Shaping a minibinder against a Bacteroides DUF6984 protein

How can a small helical protein cover a surface that is both charged and greasy? The site on this target, a DUF6984 domain-containing protein from Bacteroides, mixes acidic side chains with aromatic rings across several strands and loops. Carboxylates are costly to take out of water, while nonpolar surfaces tend to favour burial, and here the two lie side by side.

The target sequence is: MRHPTALEIQLLEELICRSHNTFPLNWKSNLLVSDLSDGGMGSLALHPHGIDDYKEHHWGSQASDCLFDDIDGITVVASLYLDEKGELYELDIWKTNWNPLIDIPITYRDV

The starting binder, 78 residues long, is: QKKMIWSRKEIEIFLAKQERHSNILVKDPGITPEAVEQLRQRVKDSLDRLEGISPEERKMFESLLEEILELKRIKIAQ

Folding the sequences together gives this model.
């Protein structure tokens, strides 16, 4: 587990805003992340309580999504998933040519 | 060009990710016939490297890949 980068946090903030869900004000300070084995696209397991309990939770719902363009011009779909209790579960990054993500930008748009 | 070889877990995550996104429609200039063929070849090369894969498991992975590639896929977003 590691701390999320500033750009990962910014993307998560955008997805949370788009979700219209309410999360604890301290969600950023407690959040740790783990890279998922998705071929380097940047998908993350989310650990909102700072402990490695991801396997103890299950995918519950998609809260939101957005698009962005990677630096190479390829469209990327980012999706926020919640577990069965409505807590942060997964940031799913799908680069549409299935190559590794280069970087997360600061500008996003609707799917 | 350096080939990317996926582990079993990476193949499984790729397939699950495509199922989760099967109803999202995205037009992307990077989804070309060449990119689709590169993806097909990457999965085939990765399956060739898996130890212990049965012929039935291999057919399952290949069938799911072809379902993805046959355009139950991604609507272009503006």
């Amino acid at each position: 587990m590691r701390h999320p980068t500033a750009l990962e946090i910014q993307l998560l903030e955008e997805l949370i805003c788009r979700s219209h869900n309410t999360f604890p004000l301290n969600w950023k300070s407690n959040l740790l992340v783990s890279d998922l084995s998705d071929g380097g696209m940047g998908s993350l397991a989310l650990h909102p309580h700072g402990i490695d309990d991801y396997k103890e939770h299950h995918w519950g719902s998609q809260a939101s999504d957005c698009l962005f363009d990677d630096i190479d011009g390829i469209t990327v779909v980012a999706s926020l998933y919640l577990d069965e209790k409505g807590e942060l579960y997964e940031l799913d990054i799908w680069k549409t040519n299935w190559n590794p993500l280069i970087d997360i930008p600061i500008t996003y748009r609707d799917v | 060009q350096k080939k990317m070889i996926w582990s079993r877990k990476e193949i499984e995550i790729f397939l699950a990710k495509q199922e989760r996104h099967s109803n999202i429609l995205v037009k992307d200039p990077g989804i070309t016939p060449e990119a689709v063929e590169q993806l097909r070849q990457r999965v085939k090369d990765s399956l060739d490297r898996l130890e212990g894969i049965s012929p039935e498991e291999r057919k399952m992975f290949e069938s799911l890949l072809e379902e993805i590639l046959e355009l139950k896929r991604i609507k272009i977003a503006q």

All structures and outcomes here are computed predictions, not measurements. Each variant makes one swap in the binder, starting from the best design so far, and is compared with that design.

Does Ile13Met, in the binder's first helix, favour or disfavour predicted binding? It favours it, and the swap is kept. Isoleucine rests against the target's loop residues Ser37 and Asp38, and methionine has the same neighbours. The contacts alone do not explain the gain, though a flexible, unbranched chain may settle more easily against this loop.

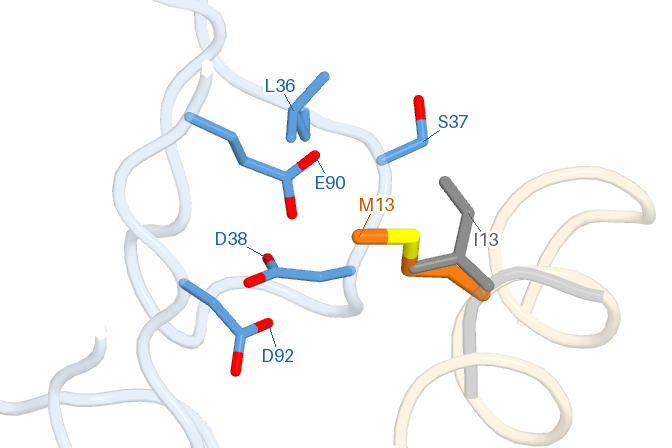
Ile13Met is shown near target Leu36, Ser37, Asp38, Glu90 and Asp92, with the old side chain grey, the new one orange and target residues blue. Dashes in these pictures mark polar contacts in a single prediction; the description keeps to bonds found in a majority of the models.

If Gln18Leu is made further along that helix, does predicted binding suffer? No, it improves, and Leu18 is carried forward. Both side chains lie against target Trp98, but leucine offers the ring pure hydrocarbon in place of a polar amide, plausibly a better match. Binder Ile24 and Leu25 also come to meet target Val77 and Trp94, respectively, while binder Asp28 leaves target Thr96 and binder Arg42 loses its hydrogen bond to target Asn99.

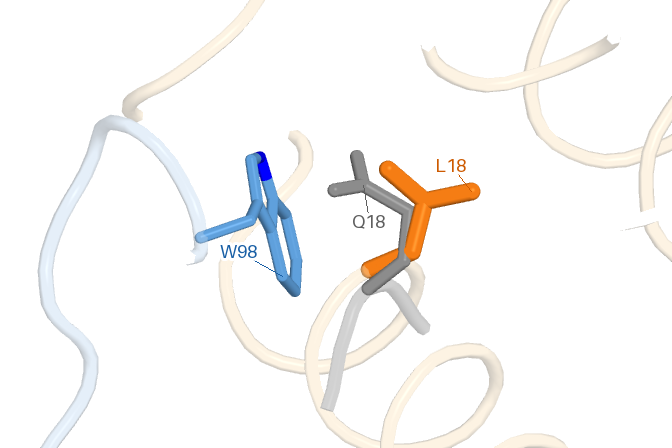
Gln18Leu is shown beside target Trp98.

Compare the Pro29Ile variant with the best design so far: which is predicted to bind more tightly? The existing design, by a wide margin, so proline stays. Pro29, late in the first helix, has no steady target contact, whereas isoleucine reaches target Leu67. Binder Phe14 gains target Met41, and hydrogen bonds form from the binder's Ala35 backbone to target Trp98 and from binder Arg42 to target Asn99. Binder Lys17, however, loses touch with Trp98. Such scattered changes suggest that the binder sits differently, and less well, in this variant.

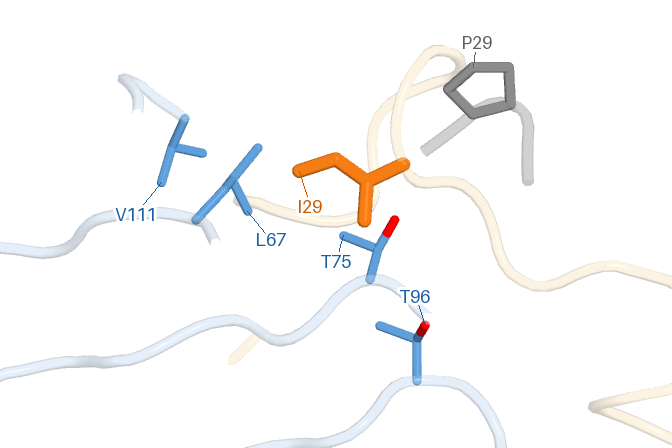
Pro29Ile is shown near target Leu67, Thr75, Thr96 and Val111, with the old binder laid onto the new pose.

Does Phe14Tyr, in the first helix, help or hinder modelled binding? It hinders it greatly, and is dropped. Phenylalanine leans on target Trp98. Tyrosine keeps that contact, adds target Asp38, Gly39 and Met41, and hydrogen bonds to the Asp38 backbone. Meanwhile, binder Trp6 gains target Trp98 and binder Met4 loses target Pro100. The hydroxyl may crowd the loop, or cost more to strip of water than its bond repays.

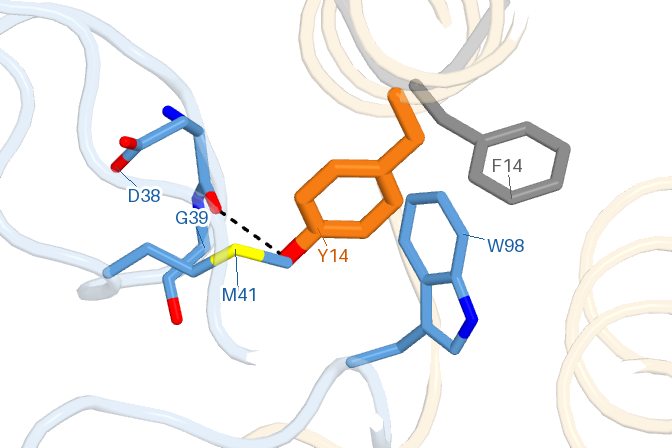
Phe14Tyr is shown with target Asp38, Gly39, Met41 and Trp98.

Would Lys72Ile, in the third helix, harm predicted binding? No, it improves it, so Ile72 joins the design. Neither residue touches the target steadily, leaving the gain unexplained by contacts. An indirect effect on the binder's own fold is one possibility.

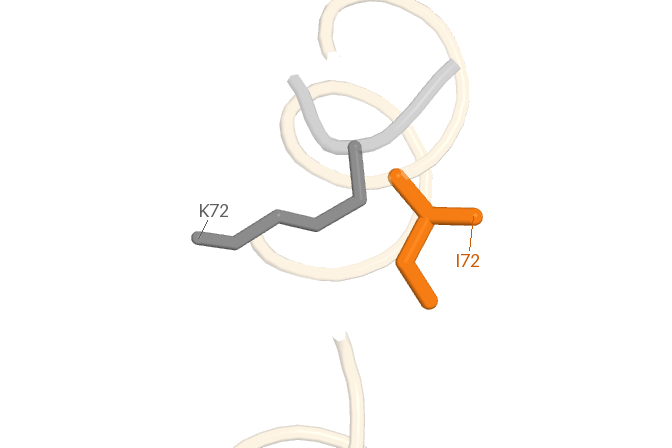
Lys72Ile is shown with no target residue close enough to draw.

Which is expected to hold the target more tightly, the Lys17His variant or the best design so far? The latter, by far, and lysine remains. From the first helix, Lys17 forms salt bridges with target Asp38 and Asp92, hydrogen bonds to target Ser43 and the Ile93 backbone, and lies along target Met41 and Trp98. Histidine manages only a hydrogen bond to Asp92 and contact with target Trp94. Shorter and mostly uncharged, it probably cannot satisfy this cluster of oxygen atoms.

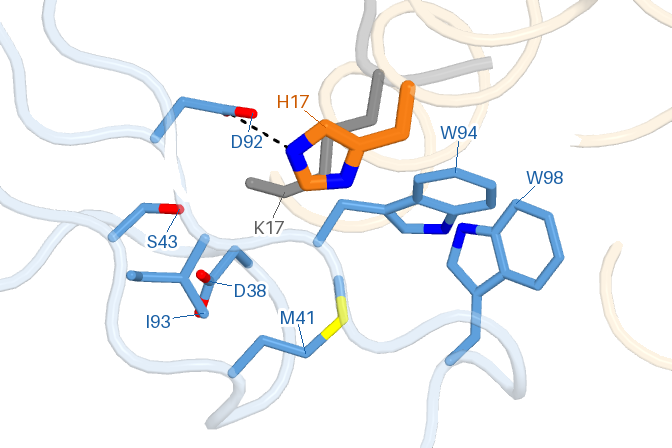
Lys17His is shown among target Asp38, Met41, Ser43, Asp92, Ile93, Trp94 and Trp98.

Is Trp6Ile, in the loop before the binder's first helix, favourable or unfavourable for computed binding? It is unfavourable, and is not kept. Tryptophan only grazes target Gly39 and Trp98, but isoleucine has no steady contact at all, and binder Glu10 loses Gly39 too. The large ring may help seat this edge of the interface despite its light touch.

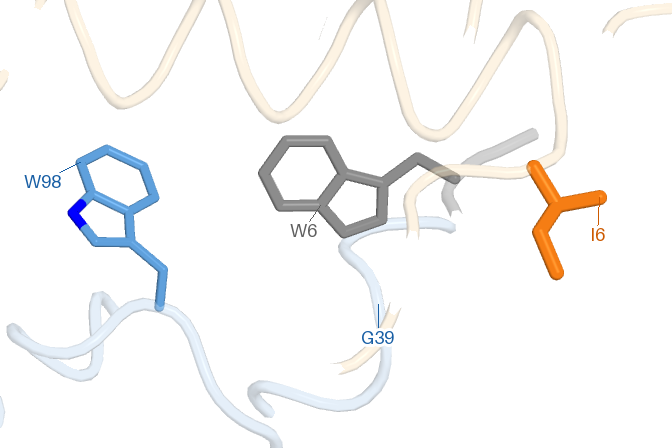
Trp6Ile is shown near target Gly39 and Trp98.

If Glu10Pro is made early in the first helix, does predicted binding suffer? Yes, severely, so glutamate stays. Glu10 sits against target Ser37 and Gly39, while proline retains only Ser37. Proline also lacks a backbone amide hydrogen and restricts the chain's shape, so distortion of the helix may compound the lost contact.

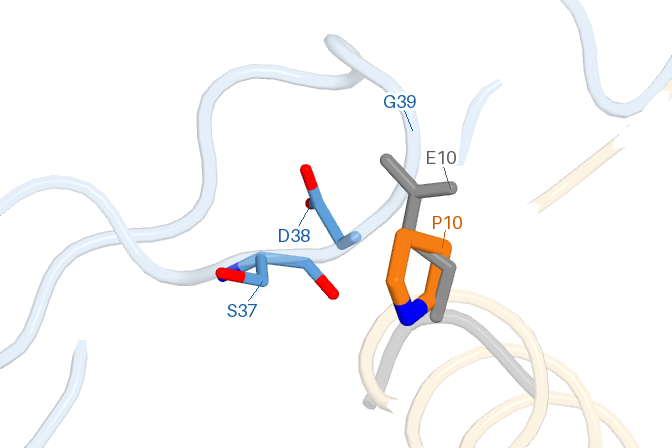
Glu10Pro is shown with target Ser37, Asp38 and Gly39.

Set Pro29Ile against the current best design: which binds more tightly in the prediction? The variant does, and this time the swap is kept. Where proline has no steady partner, isoleucine now nestles against target Thr75 and Thr96, whose methyl groups can suit a branched hydrocarbon. The earlier Pro29Ile variant, which reaches target Leu67 instead, differs in sequence only by having Lys72. The swap's value therefore seems to depend on where the side chain lands, though the contacts do not reveal why it lands differently.

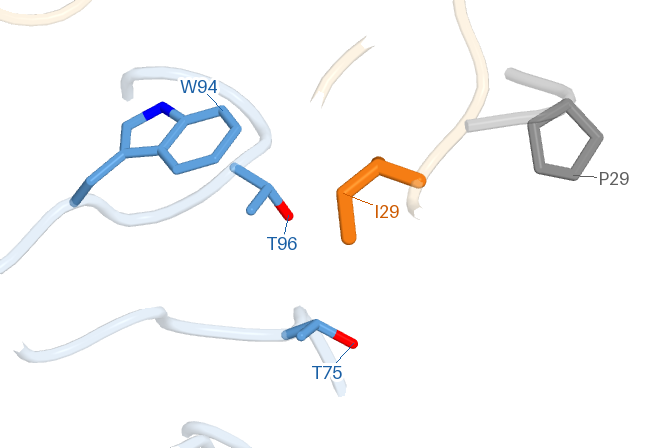
Pro29Ile is shown near target Thr75, Trp94 and Thr96, with the old binder laid onto the new pose.

Does Ile24Leu, in the first helix, favour or disfavour modelled binding? Neither, it seems, and isoleucine is retained. Ile24 covers target Val77 and Trp94, while leucine covers Val77 and target Val111. Binder Ile29 trades target Thr75 for Trp94, and binder Lys17 loses Trp94. This nonpolar patch apparently accepts either shape.

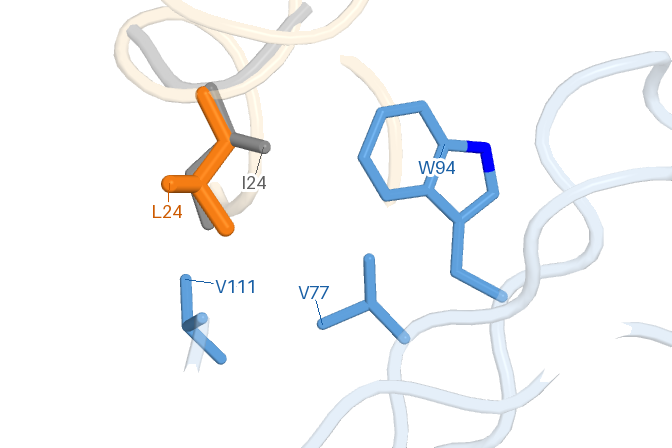
Ile24Leu is shown with target Val77, Trp94 and Val111.

Would predicted binding suffer with Lys17Asp? Yes, greatly, and the swap is discarded. Aspartate still touches target Trp98, but gives up lysine's salt bridges and hydrogen bonds and puts a negative charge near target Asp92. New contacts from binder Trp6 and Leu25 to Trp98 do not compensate. Together with the histidine variant, this points to a need for a long, positively charged side chain.

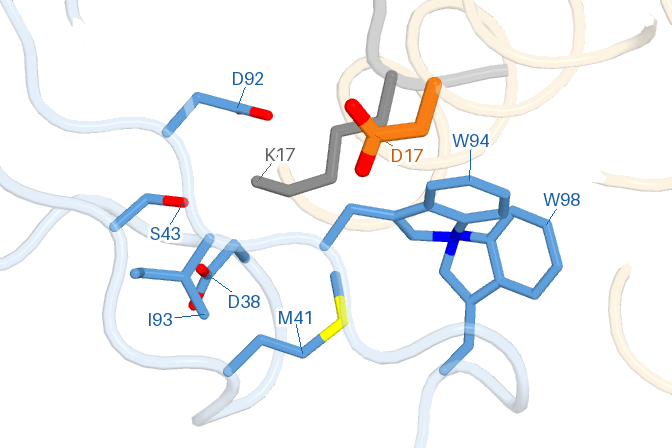
Lys17Asp is shown among target Asp38, Met41, Ser43, Asp92, Ile93, Trp94 and Trp98.

Between the Arg20Lys variant and the best design so far, which has the tighter predicted binding? They look equivalent, so arginine stays. In the first helix, Arg20 rests on target Tyr81 and forms salt bridges with target Glu90 and Asp92. Lysine loses the bridges but touches target Trp59 as well as Tyr81, while binder Lys9 slips off target Ser37. Perhaps the new aromatic contact offsets the loss, or these bridges add little.

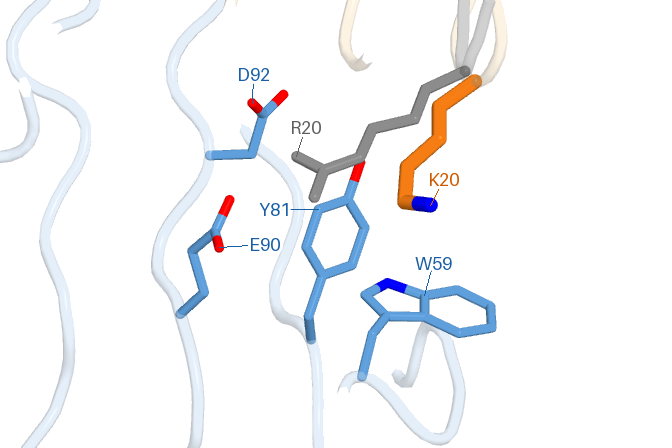
Arg20Lys is shown with target Trp59, Tyr81, Glu90 and Asp92.

Does Phe14Trp strengthen or weaken computed binding? It weakens it sharply, and phenylalanine is kept. Either ring meets target Trp98. Elsewhere, binder Lys9 loses target Ser37, and binder Ile29 exchanges target Thr75 for Trp94. These shifts hardly explain so large a drop, but as with tyrosine, a bigger side chain may fit the space poorly.

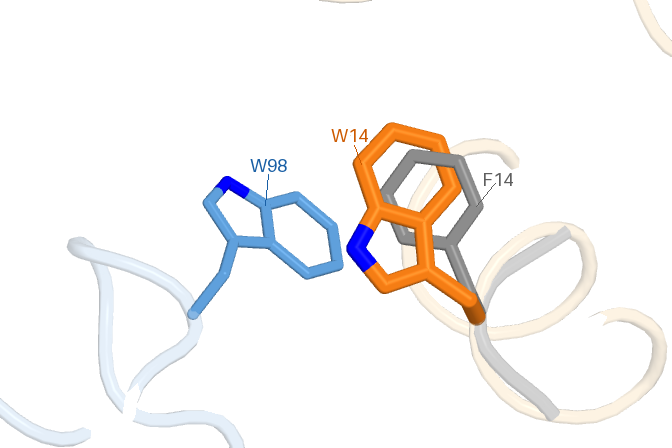
Phe14Trp is shown beside target Trp98.

If Lys9Ala is made near the start of the first helix, is binding expected to suffer? No, it holds about steady, and the design keeps Lys9. Lysine lies against target Ser37, which alanine merely brushes. Neither the length nor the charge of this side chain seems to contribute much.

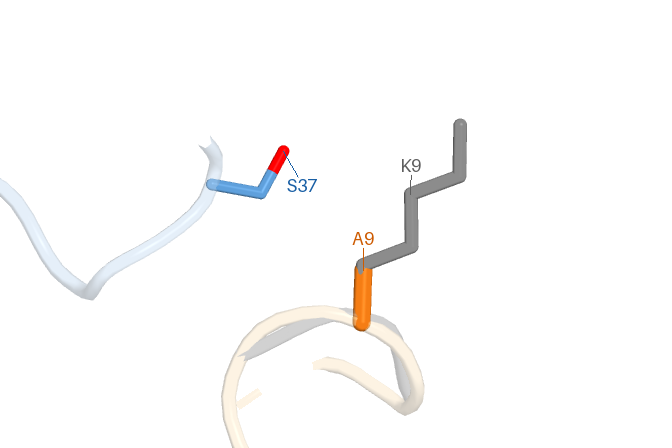
Lys9Ala is shown beside target Ser37.

Compare His21Tyr, in the first helix, with the best design so far: which is modelled to bind more tightly? The existing design, by a long way, so histidine remains. His21 hydrogen bonds to target Asp92 and leans on target Trp94. With tyrosine the binder takes a different pose, in which the new residue hydrogen bonds to target Gln62, Asp65 and Ser79 and touches Val77, Trp94 and Val111. The longer side chain probably cannot fit the original arrangement, and its new partners seem a poor exchange.

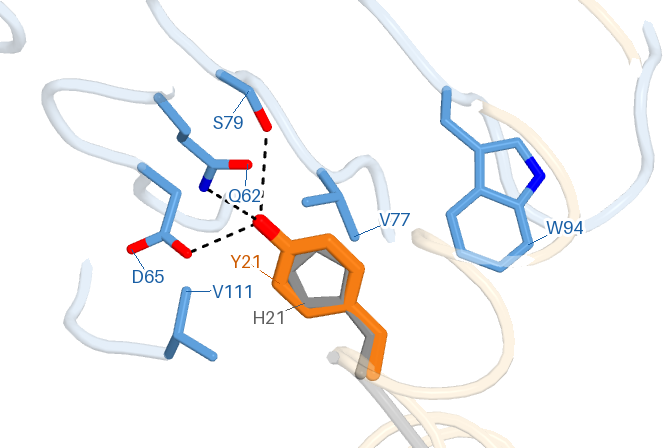
His21Tyr is shown near target Gln62, Asp65, Val77, Ser79, Trp94 and Val111, with the old binder laid onto the new pose.

Does Phe14Pro favour or disfavour predicted binding? It strongly disfavours it, and is left out. Proline still reaches target Trp98, as phenylalanine does, but binder Lys17 loses that ring and binder Ile24 loses target Val77 and Trp94. Binder Trp6, Ile31 and Arg42 gain target Trp98, Trp94 and Asn99, respectively. Besides removing an aromatic ring, proline likely bends the helix that carries most of the interface.

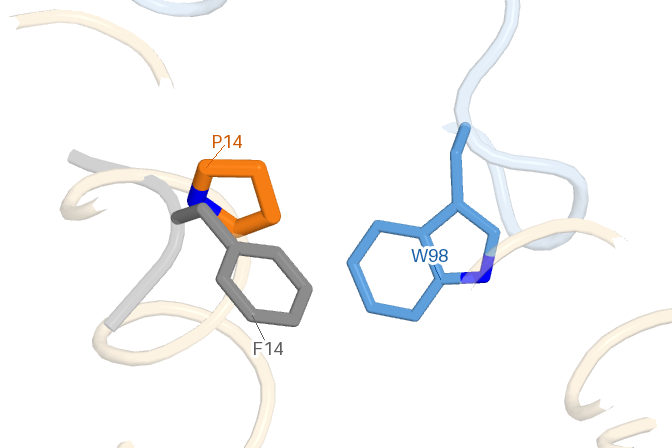
Phe14Pro is shown beside target Trp98.

The best design overall carries Ile13Met, Gln18Leu, Pro29Ile and Lys72Ile. It ranks far above the start in predicted binding, and its interface is modelled with confidence.

Its sequence is: QKKMIWSRKEIEMFLAKLERHSNILVKDIGITPEAVEQLRQRVKDSLDRLEGISPEERKMFESLLEEILELIRIKIAQ

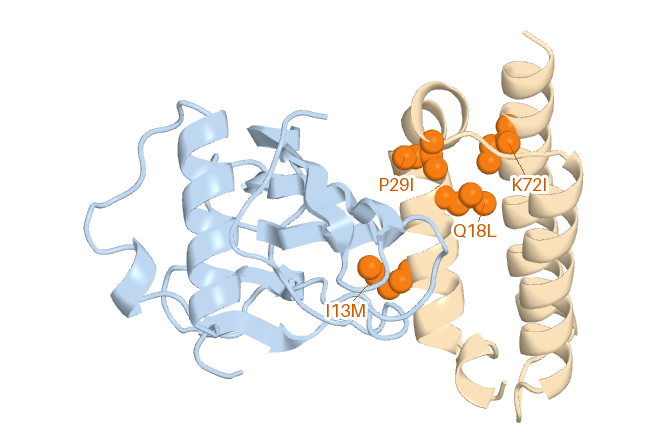
The final complex is shown with the target pale blue, the binder pale orange and the side chains that differ from the start as orange spheres.

What, then, does this target want from a binder? The predictions favour a helix with charged and polar groups facing the acids and hydrocarbon alongside. Binder Lys17 supplies a long, positive side chain between target Asp38 and Asp92, and binder His21 offers Asp92 a compact hydrogen-bonding ring. Against target Trp98, the binder does best with phenylalanine at 14 and leucine at 18. Binder Met13 suits the target loop from Leu36 to Asp38, isoleucine or leucine at 24 covers target Val77, and binder Ile29 helps when it meets target Thr75 and Thr96. Away from the interface, binder Ile72 is favoured for reasons that remain unclear.

Binder positions 9 and 20 tolerate the swaps tried, while Trp6 is worth keeping. The predictions warn against a short neutral or acidic residue at 17, larger rings at 14 or 21, and proline at 10 or 14, even when such swaps bring new contacts.